The target was a CENP-V/GFA domain-containing protein from Sphingomonadales: MTTEHKEGGCLCGKVRYSVAWPPLTIVTCACANCQRHSGGAVSVIAVSKREDLDLRGDLRSYTDKGHTGGDVYREFCPNCGSAVITDTPTARANEIIFIKAGTLDETRDLEPSAHCWTGEGQKWMVYPEGAPTMIQQEDF

The starting design was a 65-residue minibinder: GSLKEEVLEMMKEFKKKGGKDEEDAAEFFKEAMKMIKENDDEDEEEVEEAEKLVIIFLIANYFDI

The site spanned several target strands and the loops and helices around them. The binder's third helix lay against target Leu24, Thr25, Val27, Val47 and Ala114, and its second helix against target Thr90, Asn94 and Ile96. Its C-terminal tail reached past target His67 toward Ile45 and Phe98. All structures and binding effects described here came from evaluating computer-modelled complexes, and none was measured. Each mutant was made from the best design so far, called the parent, and compared with it.

The first mutant combined A60S in the third helix with D64K in the tail. The backbone of Ala60 had hydrogen-bonded to target Trp117, and Asp64 to target Asn33 and His67. Predicted affinity was about the same, and the parent was kept. Ser60 made only glancing contacts, while Lys64 lay against target Cys31, His67 and Trp117 and formed a salt bridge with Glu120. The new interactions may simply have offset the lost hydrogen bonds.

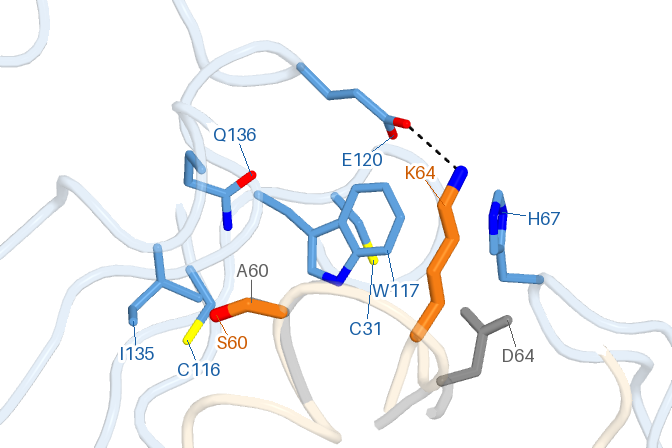
D64K and A60S near target Cys31, His67, Trp117 and Glu120, with old side chains in gray, new ones in orange and target residues in blue. These views use one predicted model apiece and draw its polar contacts as dashes; the text goes by what most predictions agree on, which may be fewer bonds.

D64K was next joined by K20V and F63M. Binder Lys20, in a loop, had grazed target Thr68, and Phe63 had rested on target Thr90. Predicted affinity was higher, and this mutant became the parent. Met63 now met target Phe98, its backbone bonding to Trp117, and Lys64 again paired with target Glu120. A flexible methionine may have suited this spot better than a rigid ring, although none of the changes was tested alone.

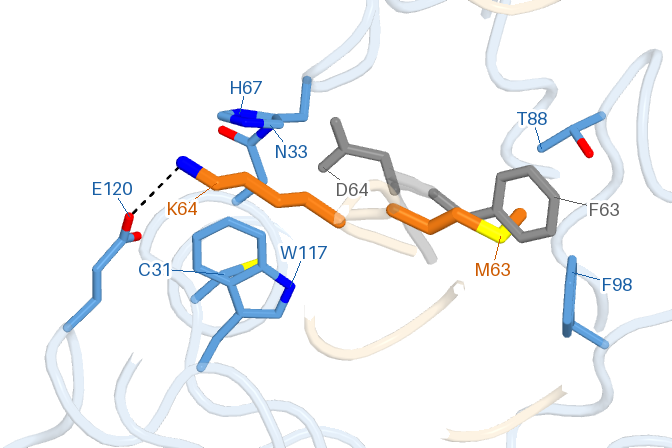
D64K and F63M with target His67, Phe98, Trp117 and Glu120.

I59W and N61H altered the third helix, where Ile59 had touched target Val27 and Cys116 and Asn61 had hydrogen-bonded to the backbone of target Gln137. The mutant had far lower predicted affinity. The binder shifted, with Trp59 extending to target Ile45 and Phe98 and His61 meeting target Thr68. The indole was possibly too large to fit without displacing the helix, though His61 may have contributed.

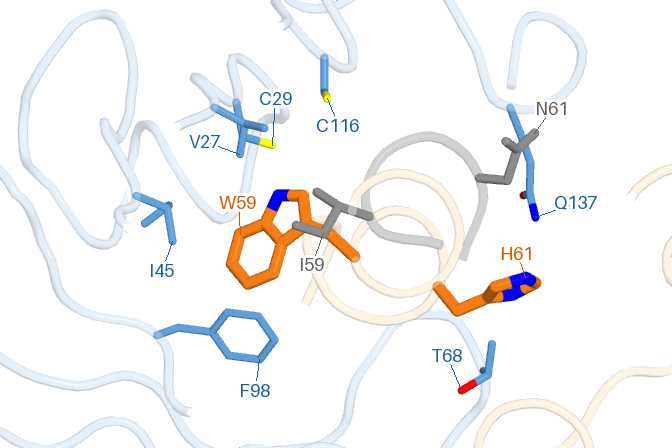
I59W and N61H among target Val27, Ile45, Thr68, Phe98 and Gln137.

I59Q changed the same isoleucine, alongside D21N at a loop aspartate that had only brushed target Thr68. Predicted affinity was much lower, and the binder could not be placed reliably. A likely cause was the polar amide of Gln59, which would be costly to bury against nonpolar side chains.

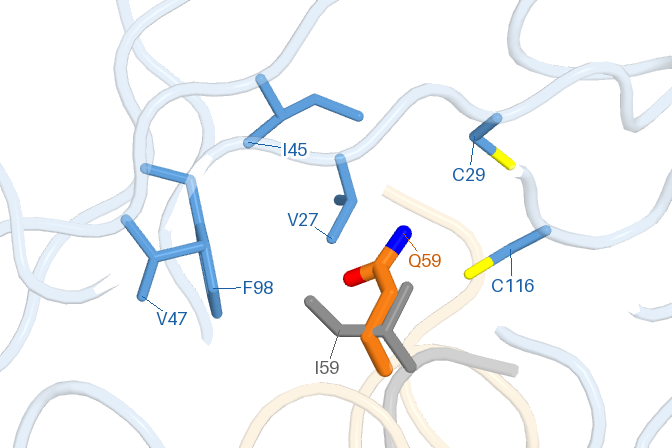
I59Q beside target Val27, Ile45, Phe98 and Cys116.

Another mutant carried D21N with F29L and K64H. Phe29, in the second helix, had covered target Asn94 and Ile96, while Lys64 had paired with target Glu120. There was little difference in predicted affinity, so the parent stayed. Leu29 retained only the Asn94 contact. His64 gave up the salt bridge but kept its packing and hydrogen-bonded to target Asn33, suggesting that the charge pair was replaceable.

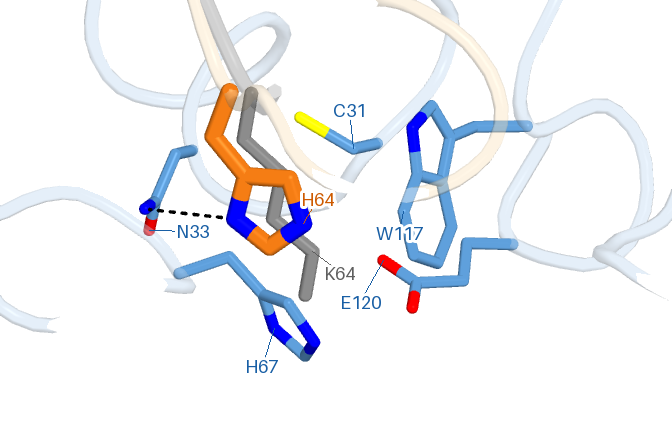
K64H with target Cys31, Asn33, His67, Trp117 and Glu120.

D21N was then combined with E51Q and I55K. In the third helix, Glu51 had skimmed target Leu24, and Ile55 had sat against target Leu24, Thr25 and Val47. Predicted affinity came out far lower, with no dependable model of the complex. Since D21N had just been tolerated and position 51 was peripheral, a lysine charge on this largely nonpolar patch was the likeliest explanation.

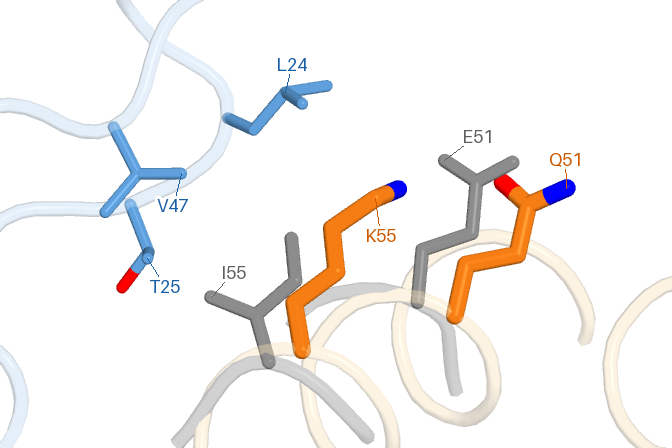
I55K and E51Q beside target Leu24, Thr25 and Val47.

M11D, F29Q and N61L placed a change in each helix. Met11 had contacted target Phe140, Phe29 target Asn94 and Ile96, and Asn61 target Gln137. Together they gave much lower predicted affinity and left the binding mode uncertain. Making two hydrophobic residues polar may have weakened both the interface and the binder's fold, but the effects could not be separated.

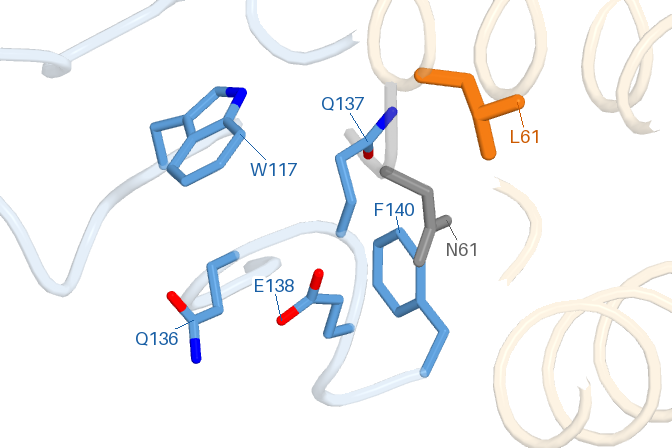
N61L near target Trp117, Gln137 and Phe140.

I59L was paired with I65D at the C-terminus. Ile59 had faced target Val27 and Cys116, while Ile65 had nestled among target Ile45, Thr86 and Phe98, its backbone bonding to Arg74, Thr86 and Lys100. Predicted affinity was far lower, and no convincing complex emerged. Burying an aspartate in that mostly hydrophobic pocket was probably more disruptive than exchanging isoleucine for leucine.

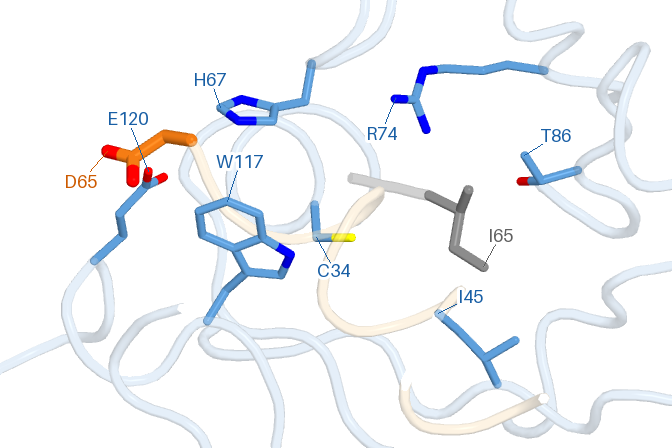
I65D laid onto the parent's pose, near target Ile45, Arg74 and Thr86.

F29M and M63R replaced the phenylalanine on target Asn94 and Ile96 and the methionine on target Phe98. The result was a much lower predicted affinity. Met29 kept both partners, whereas Arg63 left Phe98 for target Trp117 and a salt bridge with Glu120, and binder Ile59 lost its hold on target Cys116 and Trp117. The added charge pair apparently could not repay the lost hydrophobic packing.

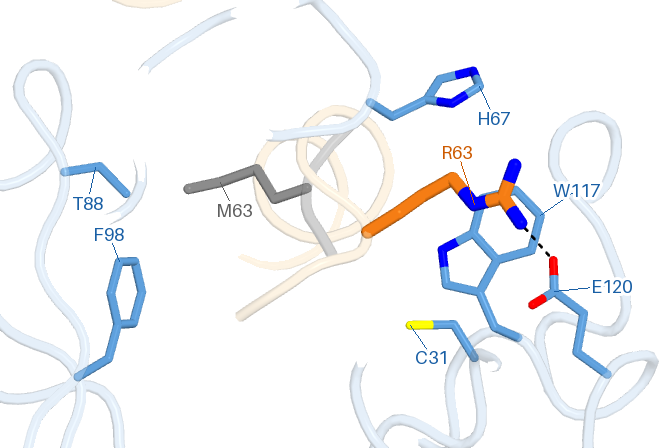
M63R with target Phe98, Trp117 and Glu120.

A26L, F57L and I65W were introduced together. Ala26 had touched target Thr90, Phe57 had met target Phe140, and Ile65 had occupied the pocket at target Ile45. Predicted affinity was far below the parent's, and the binder's position was unresolved. Tryptophan may have overfilled the pocket, though either leucine could also have been harmful.

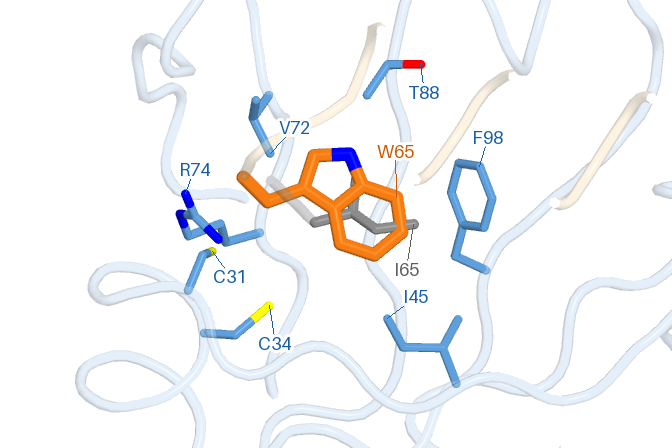
I65W among target Cys34, Ile45, Arg74 and Phe98.

In the second helix, E22Q accompanied F29L. Glu22 had hydrogen-bonded to target Thr68 and Thr90, and Phe29 had lain over target Asn94 and Ile96. Predicted affinity was essentially unchanged, and neither change was kept. Gln22 still bonded to Thr90 and exchanged Thr68 for the backbone of target Asp71, while Leu29 again touched only Asn94. Hydrogen bonding thus seemed to matter more than charge at position 22.

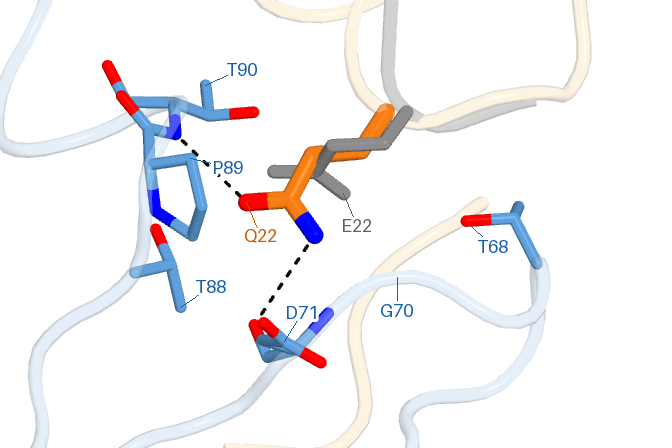
E22Q beside target Thr68, Gly70, Asp71 and Thr90.

F29L was also tried with K15N and A26E. Lys15, in the first helix, had bonded to the backbone of target Gln137, and Ala26 had abutted target Thr90. This time predicted affinity was much lower. Asn15 made no lasting contact, Glu26 hardly reached target Thr90 and Ala93, and binder Glu22 lost its bond to the Thr90 backbone. As F29L had been tolerated twice, the cost probably arose at position 15, position 26 or both.

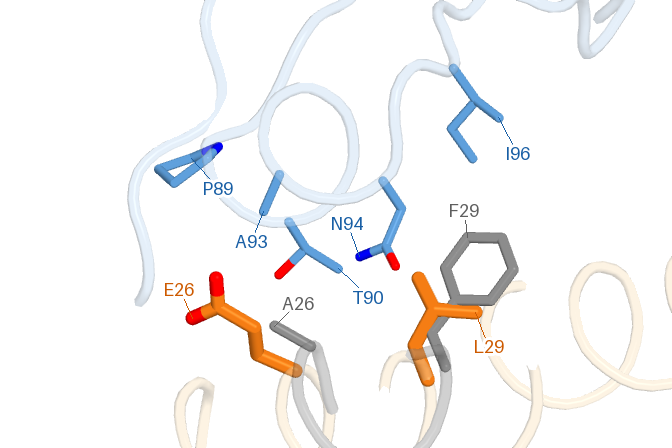
F29L and A26E with target Thr90, Ala93, Asn94 and Ile96.

L53G and N61L removed a leucine that had touched target Phe140 and the asparagine bonded to target Gln137. The pair left predicted affinity far lower. Gly53 had no stable partner, and Leu61 lay against Gln137 and Phe140 without the hydrogen bond. Glycine may also have destabilized the third helix, although its share of the loss was unknown.

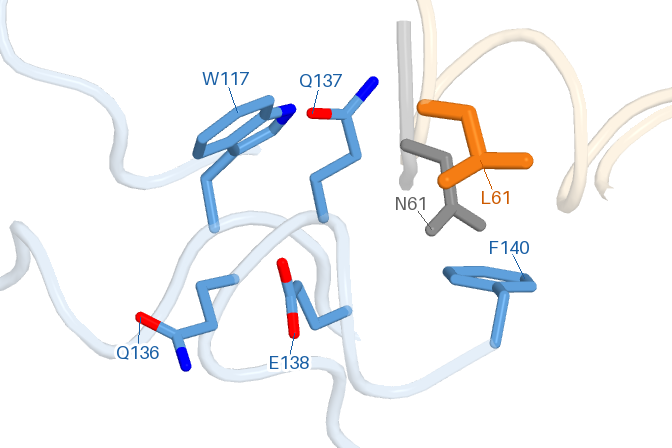
N61L beside target Gln136, Gln137 and Phe140.

The next mutant carried V20S and L53M. Val20 had been in marginal contact with target Thr68, and Leu53 had leaned on target Phe140. Its predicted affinity was lower. Ser20 remained marginal, and Met53 only grazed Phe140. Both substitutions of Leu53 therefore loosened this contact, hinting that it was useful, though each had a companion change.

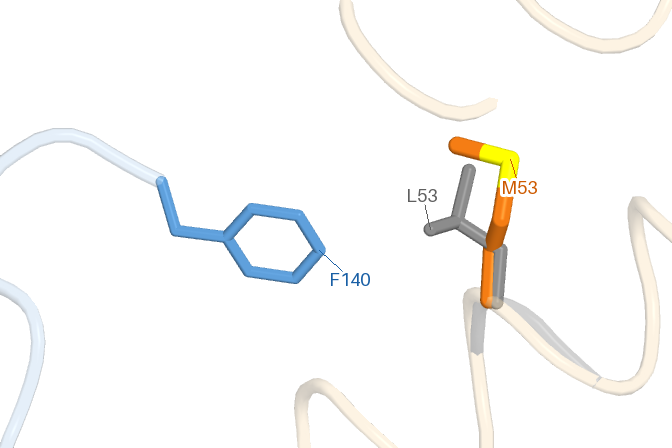
L53M next to target Phe140.

D21S, near target Thr68, was combined with I56Y, where the isoleucine had lain against target Ala114 and Met134. Predicted affinity was lower than the parent's. Ser21 lost steady contact, while Tyr56 added target Val27 and Ser113 and a hydrogen bond to Thr25. However, binder Ile59 parted from target Val27 and binder Ala60 from target Cys116, so the larger ring may have gained its contacts at its neighbours' expense.

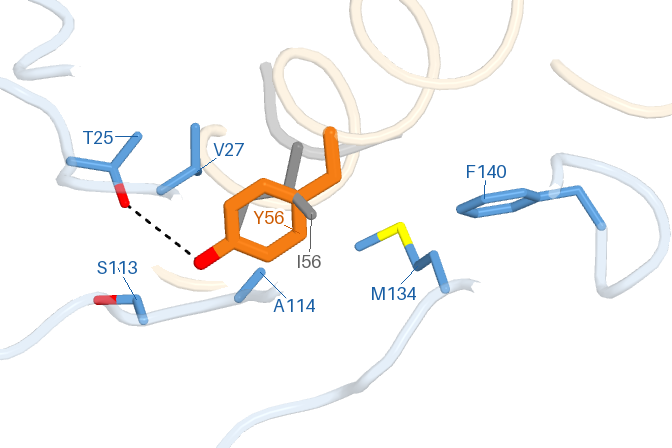
I56Y among target Thr25, Val27, Ser113, Ala114 and Met134.

V20T, A25G and I59L followed. Binder Val20 and Ala25 had lightly touched target Thr68 and Thr90, respectively, and Ile59 had engaged target Val27, Cys116 and Trp117. These changes lowered predicted affinity. Leu59 kept Val27 but traded the others for target Phe98, and the tail lost backbone bonds to target Trp117 and Thr86. Leucine's different branching may have disturbed the tail, while Gly25, without a steady contact, may have weakened the second helix.

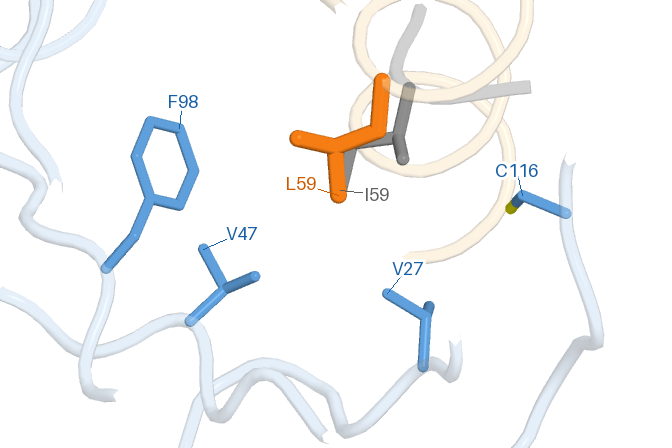
I59L with target Val27, Val47, Phe98 and Cys116.

A60S returned together with I65L. Ala60 had contacted target Cys116 and Met134, and Ile65 target Ile45, Thr86 and Phe98. The mutant showed higher predicted affinity and became the parent. Both new residues kept the same partners, and binder Glu22 and Ala26 gained backbone bonds to target Thr90 and Asn94, respectively. Leucine may have fitted the pocket better, but the local contacts did not explain the gain.

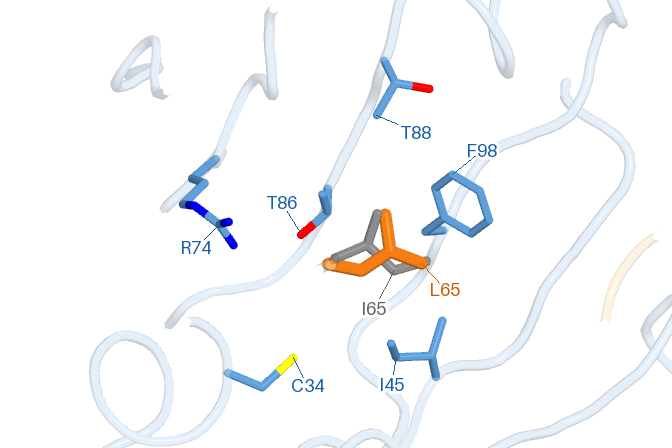
I65L among target Ile45, Arg74, Thr86 and Phe98.

This parent received F29M, S60A and L65V. Phe29 had faced target Asn94 and Ile96, Ser60 target Cys116 and Met134, and Leu65 the pocket at target Ile45. Predicted affinity was lower, even though all three replacements preserved those contacts. The shorter valine perhaps filled the pocket less completely, but Met29 or the loss of the serine could equally have been responsible.

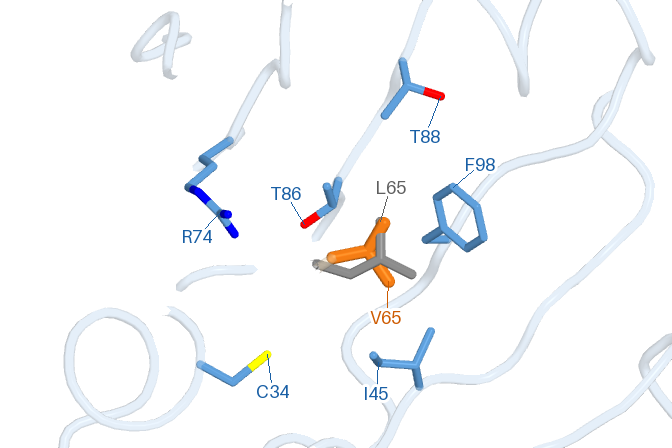
L65V among target Ile45, Arg74, Thr86 and Phe98.

A26N was paired with E51I. Ala26 had touched target Thr90 and bonded through its backbone to target Asn94, while Glu51 had scarcely met target Leu24. Predicted affinity was higher, and both changes were kept. Asn26 stayed against Thr90 and now used its side chain to hydrogen-bond to Asn94, whereas Ile51 remained peripheral. A short amide plausibly suited this polar edge, although an effect of E51I could not be excluded.

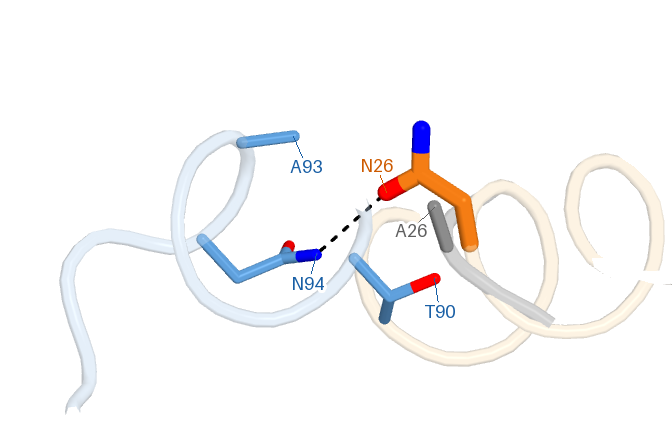
A26N beside target Thr90, Ala93 and Asn94.

That mutant was the best design overall, carrying K20V, A26N, E51I, A60S, F63M, D64K and I65L, with far higher predicted affinity than the starting design and a confidently modelled interface. Its sequence was: GSLKEEVLEMMKEFKKKGGVDEEDANEFFKEAMKMIKENDDEDEEEVEEAIKLVIIFLISNYMKL

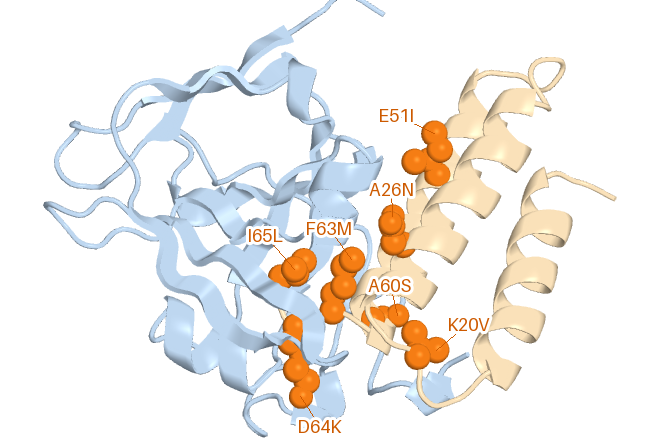
The final complex, with the target in pale blue, the binder in pale orange and side chains that differ from the start as orange spheres.

Overall, the predictions favored a binder anchored by closely fitting aliphatic side chains on its third helix and tail, although each preference was inferred from changes made in combination. The helix presented Ile55 to target Leu24, Thr25 and Val47, Ile56 to target Ala114, and Ile59 to target Val27 and Cys116, with a small residue at position 60. The tail placed Met63 on target Phe98 and Leu65 among target Ile45, Thr86 and Phe98, while its backbone bonded to target Arg74, Thr86, Lys100 and Trp117. Position 64 accepted lysine or histidine against target His67 and Trp117.

Around this core, the predictions favored hydrogen-bonding side chains: glutamate or glutamine at position 22 for target Thr90, asparagine at 26 for target Asn94, and the original Lys15 and Asn61 near target Gln137. They also favored phenylalanine or leucine at binder position 29, and keeping the hydrophobic Met11, Leu53 and Phe57 near target Phe140. The changes to avoid, each associated with lower predicted affinity, were charged or polar side chains at binder positions 55, 59, 63 and 65, bulky aromatics at 56, 59 and 65, and glycine within the helices.